# Designing a minibinder for a bacterial histidine phosphatase family protein

The target is a bacterial histidine phosphatase family protein.

Target sequence: MADEQLLSRLLIVRHGESVAMAEGVVGGPKGCRGLTELGRVQAAALHDRFAAGGEPEVHIVYSSPLPRAHETTEIVLPALGAGSTRGNLDIHLHDDLEEMRLGPADGMTWEAAREHFGFIQPMDQPYTPVLEGGESRAGFRHRVAQALNDIAAAHPAKTVFLGCHGGISSAAMAMAFGIPPSHRGVGVVTAVTAITELELLEFNGRRLWQVRRFNDAAHLAAVESA

Starting binder: SLVGRLPMLLAMLDNVEEDAKADLKKAKKDGDEEGIEDAKKRLKEIKEFKEKAEEDPDAITSEDIKKMFDIVIKYAYKAYKRKKKKKAEEEE

Modelled complex:
Amino acid sequence: MADEQLLSRLLIVRHGESVAMAEGVVGGPKGCRGLTELGRVQAAALHDRFAAGGEPEVHIVYSSPLPRAHETTEIVLPALGAGSTRGNLDIHLHDDLEEMRLGPADGMTWEAAREHFGFIQPMDQPYTPVLEGGESRAGFRHRVAQALNDIAAAHPAKTVFLGCHGGISSAAMAMAFGIPPSHRGVGVVTAVTAITELELLEFNGRRLWQVRRFNDAAHLAAVESA
Amino acid sequence: SLVGRLPMLLAMLDNVEEDAKADLKKAKKDGDEEGIEDAKKRLKEIKEFKEKAEEDPDAITSEDIKKMFDIVIKYAYKAYKRKKKKKAEEEE
């Protein structure tokens, strides 16, 4: 449309398979031990996808500081940018891109954490922390929506790569579609290293998020065939 | 900045060093001279990078980091292929 203007493009990337996932551990700052070797192979396939061309040129790189996301971003980084910026872009660590925070459950097995804390169902009580010291579903979604809008506003007309988590991708989809924290019956699931691409557009004096693609993990075909 | 990337890269390299030491041990056991030299080369490169990063993190260049990530990726593929082959053999 003639009145449509791209304000920013976000490439939201879920990290590769993590040690915490493989061991069934809550992967906050204490529990996260980075990627498994399969996770590094998955991240390398994503790197090769960017290196081959056909993806948008990335101008800015953010990452969650959690090791699994940061490690994924570092592996992809040499293929990001163009010309003199190729492989030389800075990684902006951003605390608000962290996965949902579970506070004192960090580093425990999920089984032990559920036993010790007695998790609530987030959809039933979206404004209550899922456990004492953790985040609520609503609080997490607000944190993510605020971070994504701030990042997009900071980089007009740019493509931003965000090394993130599955929860960030699902919160982004909820933001884009206006899905309230109390809504039931809709789940959003992504593959490791999958790309979810959102565009912030200005259209008739209003800003809106457009989902260009969701859960694009085509590069993982190379991992399966290896 | 390049300095901000060092903690994560150094942690990745710890894992790669363990894999390279295992490769060296296996190559010595098998009498694989090419494998011995390759593993020794990788261990030396990682050690030199770690020492440079410890002495003067600001001296680390993009080229230094790129070389280390190339090593990390190579060893991740080796480890994955080895595990995938072992699983296939056990299931048959």
């Amino acid at each position: 449309m003639a009145d449509e203007q791209l304000l920013s493009r976000l490439l939201i990337v879920r990290h590769g398979e993590s040690v915490a996932m493989a061991e069934g551990v809550v992967g906050g700052p204490k529990g996260c031990r980075g990627l498994t070797e399969l996770g590094r192979v998955q991240a390398a396939a994503l790197h090769d996808r960017f290196a081959a061309g056909g993806e948008p040129e990335v101008h800015i790189v953010y990452s969650s500081p959690l090791p699994r996301a940061h490690e994924t971003t570092e592996i992809v980084l040499p293929a990001l940018g163009a010309g003199s910026t190729r492989g030389n872009l800075d990684i902006h660590l951003h605390d608000d891109l962290e996965e949902m925070r579970l506070g004192p459950a960090d580093g425990m097995t999920w089984e032990a954490a559920r036993e010790h804390f007695g998790f609530i169902q987030p959809m039933d009580q979206p404004y209550t922390p899922v456990l004492e010291g953790g985040e609520s579903r609503a609080g997490f979604r607000h944190r993510v929506a605020q971070a994504l809008n701030d990042i997009a506003a900071a980089h007009p007309a740019k493509t931003v790569f965000l090394g993130c988590h599955g929860g960030i991708s699902s919160a982004a989809m909820a933001m884009a579609f206006g899905i309230p924290p109390s809504h039931r019956g809709v789940g959003v699931v992504t593959a490791v290293t999958a790309i979810t691409e959102l565009e912030l557009l200005e259209f008739n004096g209003r800003r809106l998020w457009q989902v260009r693609r969701f859960n694009d993990a085509a590069h993982l075909a190379a991992v399966e065939s290896a | 900045s390049l300095v901000g990337r060092l903690p994560m890269l150094l942690a990745m390299l710890d894992n790669v060093e363990e894999d390279a030491k295992a490769d060296l041990k296996k190559a010595k056991k098998d009498g694989d001279e090419e494998g011995i030299e390759d593993a020794k080369k990788r261990l030396k490169e990682i050690k030199e990078f770690k020492e440079k990063a410890e002495e003067d993190p600001d001296a680390i260049t993009s080229e230094d980091i790129k070389k280390m990530f190339d090593i990390v990726i190579k060893y991740a593929y080796k480890a994955y292929k080895r595990k995938k082959k072992k699983k296939a053999e056990e299931e048959e």

Every structure and binding effect described here is a computational prediction, not a measurement.

## 1. Positions 12 and 80

How does changing the binder's methionine 12 to histidine and tyrosine 80 to leucine affect predicted binding?

Result: Very unfavourably, so the starting binder remains the parent sequence. Met12, in the first helix, lies against the target's Glu71. Tyr80, in the third, covers the target's Leu38, Val41 and Val223 and hydrogen-bonds to the Val223 backbone. The candidate has no reliable modelled placement, so neither replacement can be singled out.

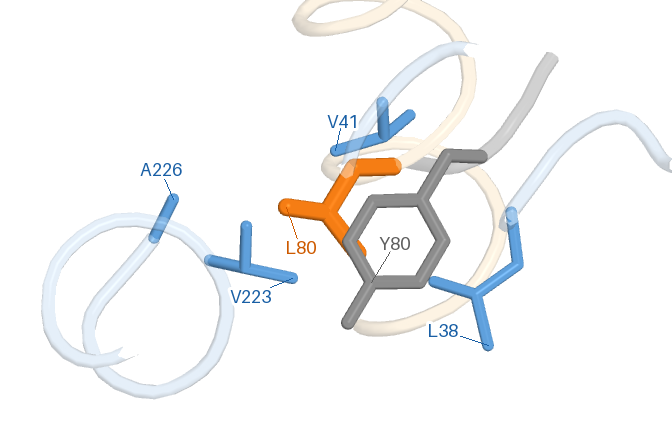
Tyrosine 80 to leucine, with the old side chain gray, the new one orange and the target's Leu38, Val41, Val223 and Ala226 blue. Only one of the repeated predictions is pictured each time, with dashes for its possible hydrogen bonds; the description keeps to bonds found in a majority of the models.

## 2. Positions 73 and 77

Is changing isoleucine 73 to valine and tyrosine 77 to arginine bad news for predicted binding?

Result: No, it is good news, and both replacements enter the parent sequence. In the third helix, the smaller Val73 keeps the target's Ile75 but lets go of Ala44. Arg77 trades tyrosine's contacts with the target's Val41 and Ala44 for a salt bridge to Asp48, while the binder's Val72 meets the target's Arg40. The charge pairing may help, though it is not tested alone.

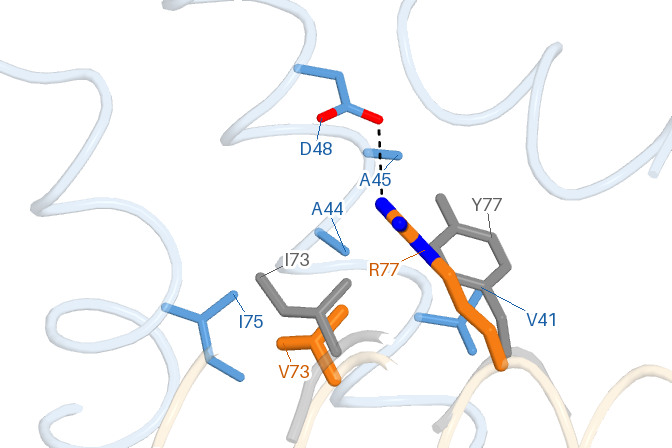
Tyrosine 77 to arginine and isoleucine 73 to valine, near the target's Val41, Ala44, Asp48 and Ile75.

## 3. Positions 5 and 9

Would you expect arginine 5 to glutamine and leucine 9 to alanine to loosen the binder's hold?

Result: Yes, the modelled hold loosens, and the parent sequence stays. In the first helix, Arg5 lies against the target's Glu74 and forms a salt bridge with it. Neutral glutamine offers only a hydrogen bond, probably a poorer match for that acid. Neither residue at position 9 consistently reaches the target. Elsewhere, the binder's Asp19 and Arg42 gain salt bridges, but its Met12, Val72 and Ala79 lose contacts.

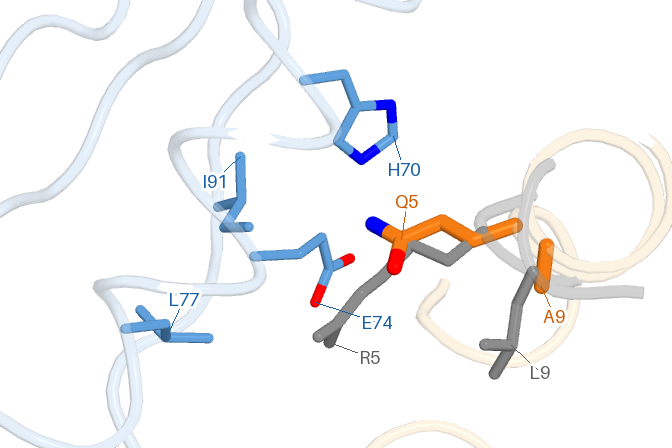
Arginine 5 to glutamine and leucine 9 to alanine, near the target's His70, Glu74, Leu77 and Ile91.

## 4. Positions 5 and 72

Does changing arginine 5 to tyrosine and valine 72 to isoleucine weaken predicted binding?

Result: Yes, greatly, and the candidate is dropped. Tyrosine cannot form a salt bridge with the target's Glu74, and isoleucine adds bulk where Val72 meets the target's Arg40. Either could matter, but the modelled complex is too uncertain to say.

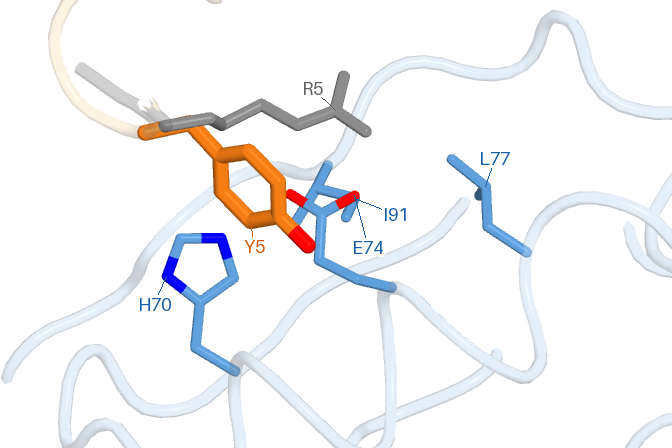
Arginine 5 to tyrosine, laid onto the parent's pose beside the target's His70, Glu74, Leu77 and Ile91.

## 5. Positions 9 and 23

Is the candidate with leucine 9 to valine and aspartate 23 to asparagine predicted to be affinity-enhancing, affinity-reducing or neutral?

Result: Strongly affinity-enhancing in the model, and it becomes the parent sequence. Neither first-helix position had a lasting contact. Now Val9 grazes the target's His70 and Glu74, and Asn23 hydrogen-bonds to its Glu37. An amide plausibly suits that acidic neighbour better than another acid does. Some contacts are lost as the helix settles, but Met8 reaches the target's Pro65 and Leu93, and Met12 its His70. The two replacements share the credit.

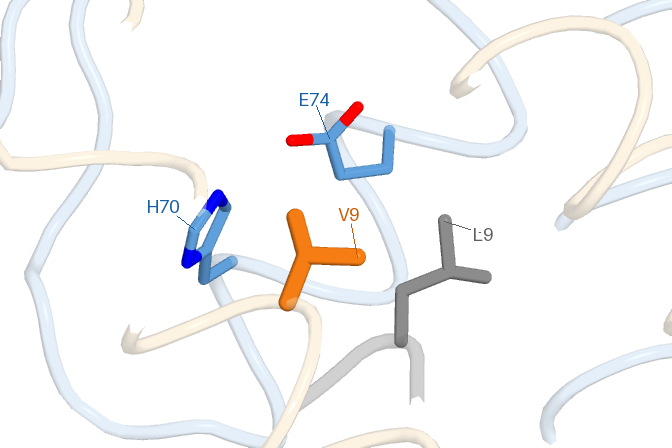
Leucine 9 to valine, beside the target's His70 and Glu74.

## 6. Positions 19, 73 and 79

What is the predicted effect on binding of aspartate 19 to serine, valine 73 to methionine and alanine 79 to valine?

Result: Binding is predicted to suffer badly, so none is kept. Ser19 hydrogen-bonds to the target's Glu37 but gives up aspartate's salt bridge to Arg40. Met73 adds the target's Arg40 to its contacts with Ala44 and Ile75, and Val79 presses more fully against Glu37. The binder's Arg42 also loses its bridge to Glu37. Extra bulk apparently does not make up for the lost charge pairs.

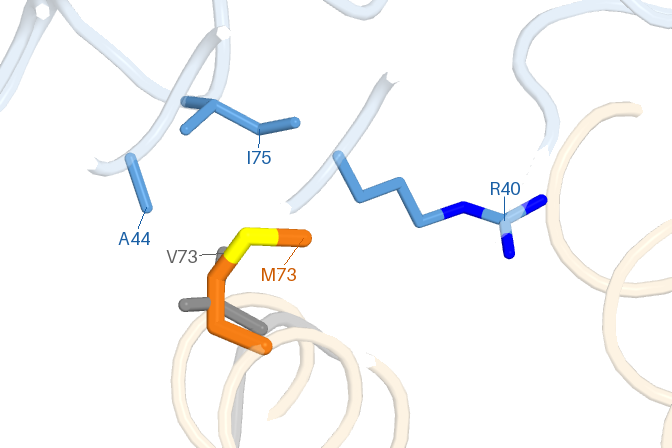
Valine 73 to methionine, near the target's Arg40, Ala44 and Ile75.

## 7. Position 12

Is methionine 12 to histidine, on its own, bad news for predicted binding?

Result: No, it is good news, and His12 joins the parent sequence. Methionine rests against the target's His70 and Glu71. Histidine keeps both, reaches Pro67 and hydrogen-bonds to His70. A ring that can both pack and hydrogen-bond seems to suit this partly polar patch. Its showing in candidate 1 may therefore reflect the accompanying replacement or the different parent.

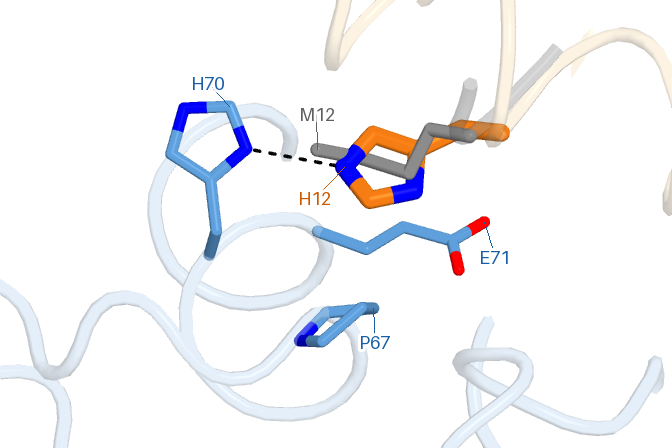
Methionine 12 to histidine, beside the target's Pro67, His70 and Glu71.

## 8. Positions 80 and 86

Would you expect tyrosine 80 to leucine and lysine 86 to arginine to loosen the hold?

Result: Yes, the predicted hold loosens sharply, and the parent sequence is unchanged. Tyr80 covers the target's Leu38, Val41 and Val223, while Lys86, further along the helix, has no regular partner. Losing the large ring is a possible cause, but the candidate cannot be placed dependably enough to check.

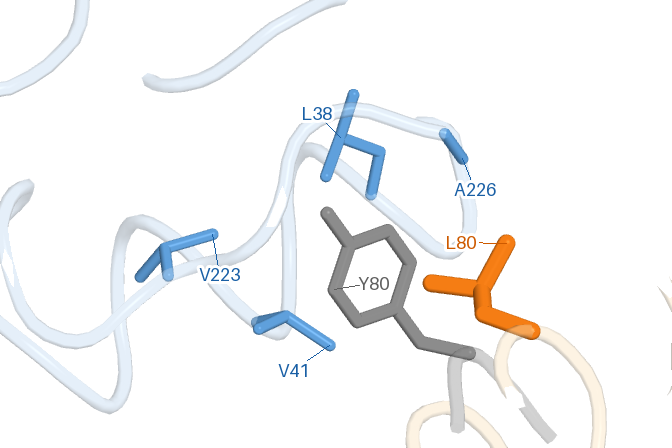
Tyrosine 80 to leucine, near the target's Leu38, Val41, Val223 and Ala226.

## 9. Positions 45, 69 and 80

Does combining glutamate 45 to lysine, phenylalanine 69 to tyrosine and tyrosine 80 to leucine weaken predicted binding?

Result: No, it looks about the same, and the parent sequence stays. Position 45, in the second helix, remains off the interface. Tyr69 keeps the target's Ile75 but exchanges Glu74 for Glu71. Leu80 lies against the target's Glu37, Leu38 and Val41, giving up Val223. Leucine can evidently fit here, so the missing ring alone does not explain candidates 1 and 8.

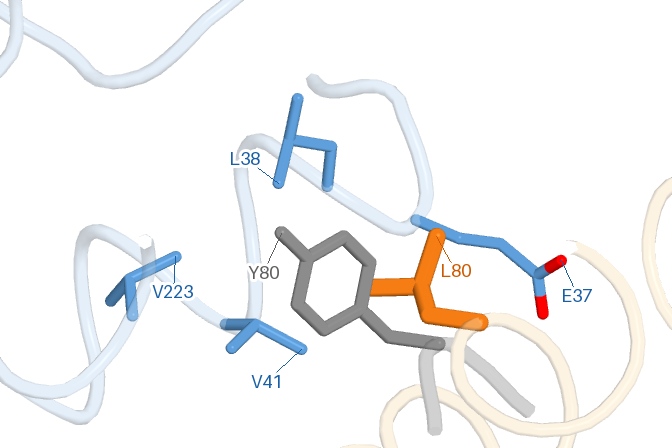
Tyrosine 80 to leucine, with the target's Glu37, Leu38, Val41 and Val223.

## 10. Positions 3, 41 and 80

How would you classify the predicted affinity of a candidate with valine 3 to alanine, lysine 41 to glutamate and tyrosine 80 to leucine?

Result: Enhanced in the model, and all three replacements are carried forward. Binder positions 3 and 41 have no lasting target contact before or after. Leu80 again trades the target's Val223 for Glu37 while keeping Leu38 and Val41. Val9 settles against the target's Glu74, His12 hydrogen-bonds to its Glu71 backbone, and Arg42 regains its Glu37, although Asn23, Lys83 and Lys84 lose polar links. Given leucine's mixed history, the gain belongs to the combination, and contacts do not fully explain it.

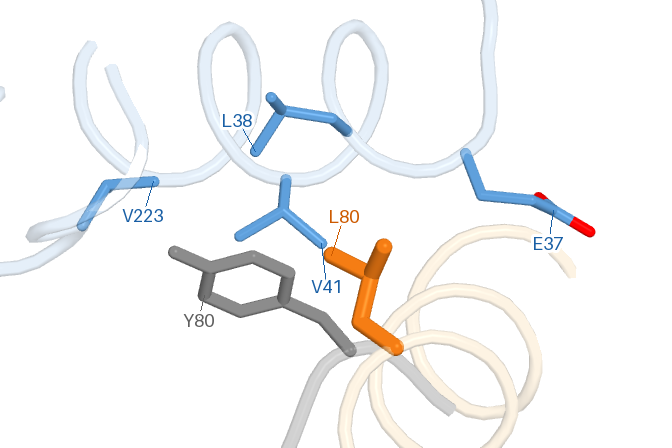
Tyrosine 80 to leucine, beside the target's Glu37, Leu38, Val41 and Val223.

## 11. Positions 9 and 19

How does predicted binding respond to valine 9 to alanine and aspartate 19 to asparagine?

Result: Unfavourably, so neither is kept. The short Ala9 no longer reaches the target's Glu74. Asn19 removes a like-charge pairing with the target's Glu37, but also the salt bridge to Arg40, and only brushes these residues and Leu35. As in candidate 6, the bridge may be worth more than the repulsion costs.

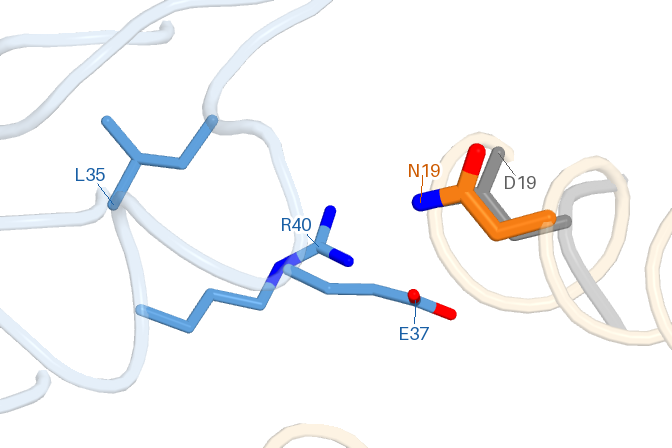
Aspartate 19 to asparagine, near the target's Leu35, Glu37 and Arg40.

## 12. Positions 26, 69 and 71

Are lysine 26 to glutamine, phenylalanine 69 to tyrosine and isoleucine 71 to histidine bad news for predicted binding?

Result: Yes, they are, and the parent sequence stands. Binder positions 26 and 71 stay clear of the target, and Tyr69 touches its Glu74 and Ile75 just as phenylalanine does. The losses lie elsewhere: His12's hydrogen bonds and Asp19's salt bridge disappear. An indirect shift in fit seems likely, with no clear culprit.

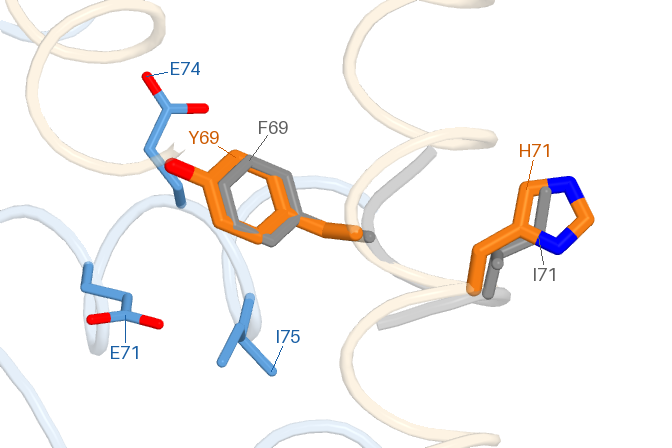
Phenylalanine 69 to tyrosine and isoleucine 71 to histidine, near the target's Glu71, Glu74 and Ile75.

## 13. Positions 65 and 69

Would you expect isoleucine 65 to leucine and phenylalanine 69 to leucine to loosen the hold?

Result: Yes, the modelled hold is far looser, and the candidate is set aside. Position 65 loses its faint contact with the target's Glu74. Leu69 keeps Glu74 but misses the target's Ile75, which both phenylalanine and tyrosine can reach. An aromatic ring may be needed to span this stretch of helix, and new contacts from Arg5, Asn23 and Lys83 do not compensate.

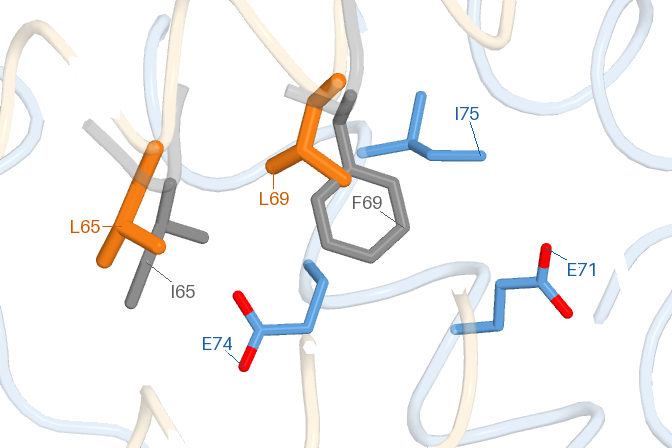
Phenylalanine 69 to leucine and isoleucine 65 to leucine, near the target's Glu71, Glu74 and Ile75.

## 14. Position 91

Does glutamate 91 to alanine weaken predicted binding?

Result: No, it looks unaffected, and the parent sequence keeps Glu91. Neither side chain engages the target from this far end of the binder. A new hydrogen bond from Lys84 to the target's Ala226 backbone brings no evident benefit.

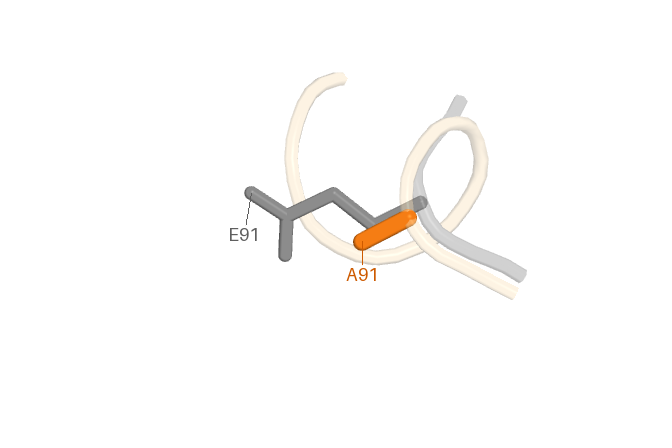
Glutamate 91 to alanine, with no target residue close enough to draw.

## 15. Positions 42, 45 and 75

Do arginine 42 to methionine, glutamate 45 to lysine and tyrosine 75 to histidine enhance, reduce or preserve predicted affinity?

Result: They roughly preserve it, and are not carried forward. Met42 loses arginine's salt bridge to the target's Glu37, but also its like-charge approach to Arg40. Lys45 stays off the interface, and the binder's His75 just skims Glu37. Asn23 and Lys83 renew their links to Glu37, suggesting that this acid can switch partners at little cost.

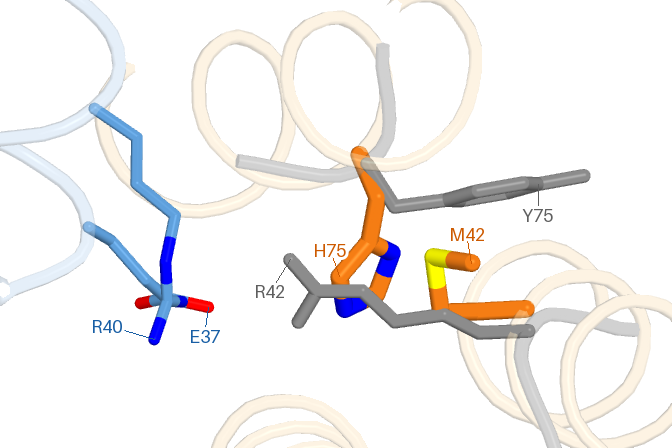
Arginine 42 to methionine and tyrosine 75 to histidine, near the target's Glu37 and Arg40.

## 16. Position 89

What does glutamate 89 to lysine do to predicted binding?

Result: The effect is essentially neutral, so the parent sequence stays. Neither residue has a lasting target partner, which probably explains why reversing the charge matters so little.

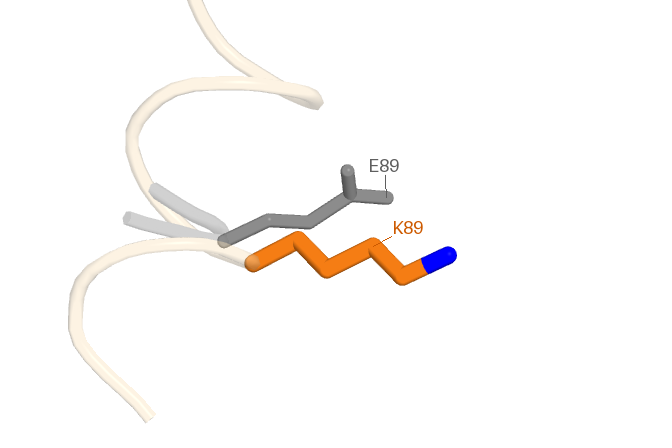
Glutamate 89 to lysine, with no target residue near enough to show.

## 17. Position 18

Is glutamate 18 to arginine bad news for predicted binding?

Result: No, it is neither good nor bad, and Glu18 stays. This first-helix residue forms a salt bridge with Arg33 in a target loop, and the replacement puts two positive charges together instead. The contacts do not explain the indifference, though long, flexible side chains may accommodate each other.

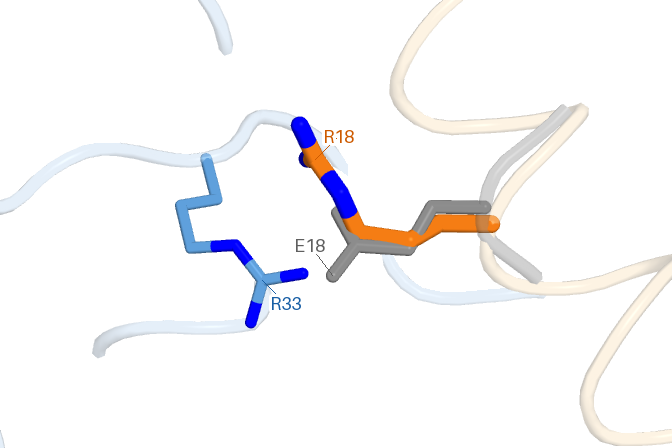
Glutamate 18 to arginine, beside the target's Arg33.

## What this target wants from a binder

Candidate 10 is the best design, with a confidently modelled interface and much better predicted binding than the start. It carries the replacements from candidates 2, 5, 7 and 10.

Final sequence: SLAGRLPMVLAHLDNVEEDAKANLKKAKKDGDEEGIEDAKERLKEIKEFKEKAEEDPDAITSEDIKKMFDIVVKYARKALKRKKKKKAEEEE

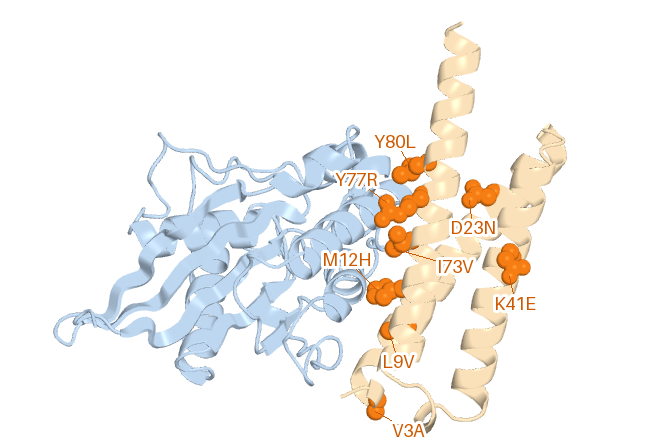
The final complex, with the target pale blue, the binder pale orange and the side chains that differ from the start as orange spheres.

On the first helix, the predictions favor a positive Arg5 and a compact Val9 against the target's Glu74, with Met8 against its Pro65 and His70. They favor histidine at position 12, packing and hydrogen-bonding around the target's His70 and Glu71, the only gain traced to a single replacement. Position 19 is best left acidic for the target's Arg40, and a neutral amide at position 23 appears to suit the neighbourhood of its Glu37.

On the third helix, they favor an aromatic Phe69 across the target's Glu74 and Ile75, a small hydrophobic Val73 against its Ala44 and Ile75, and a hydrophobic residue at position 80 over its Leu38 and Val41. Leucine serves there only in some sequence contexts. Arg77 arrives with a gain, but its bridge to the target's Asp48 is not among the final contacts.

The predictions argue against removing the charge at position 5 or 19, shrinking Val9 to alanine, losing the ring at 69, or enlarging positions 72, 73 and 79, although each was tested only alongside other replacements. The salt bridges from Glu18 and Arg42 appear dispensable, and the replacements at 89 and 91 make little difference.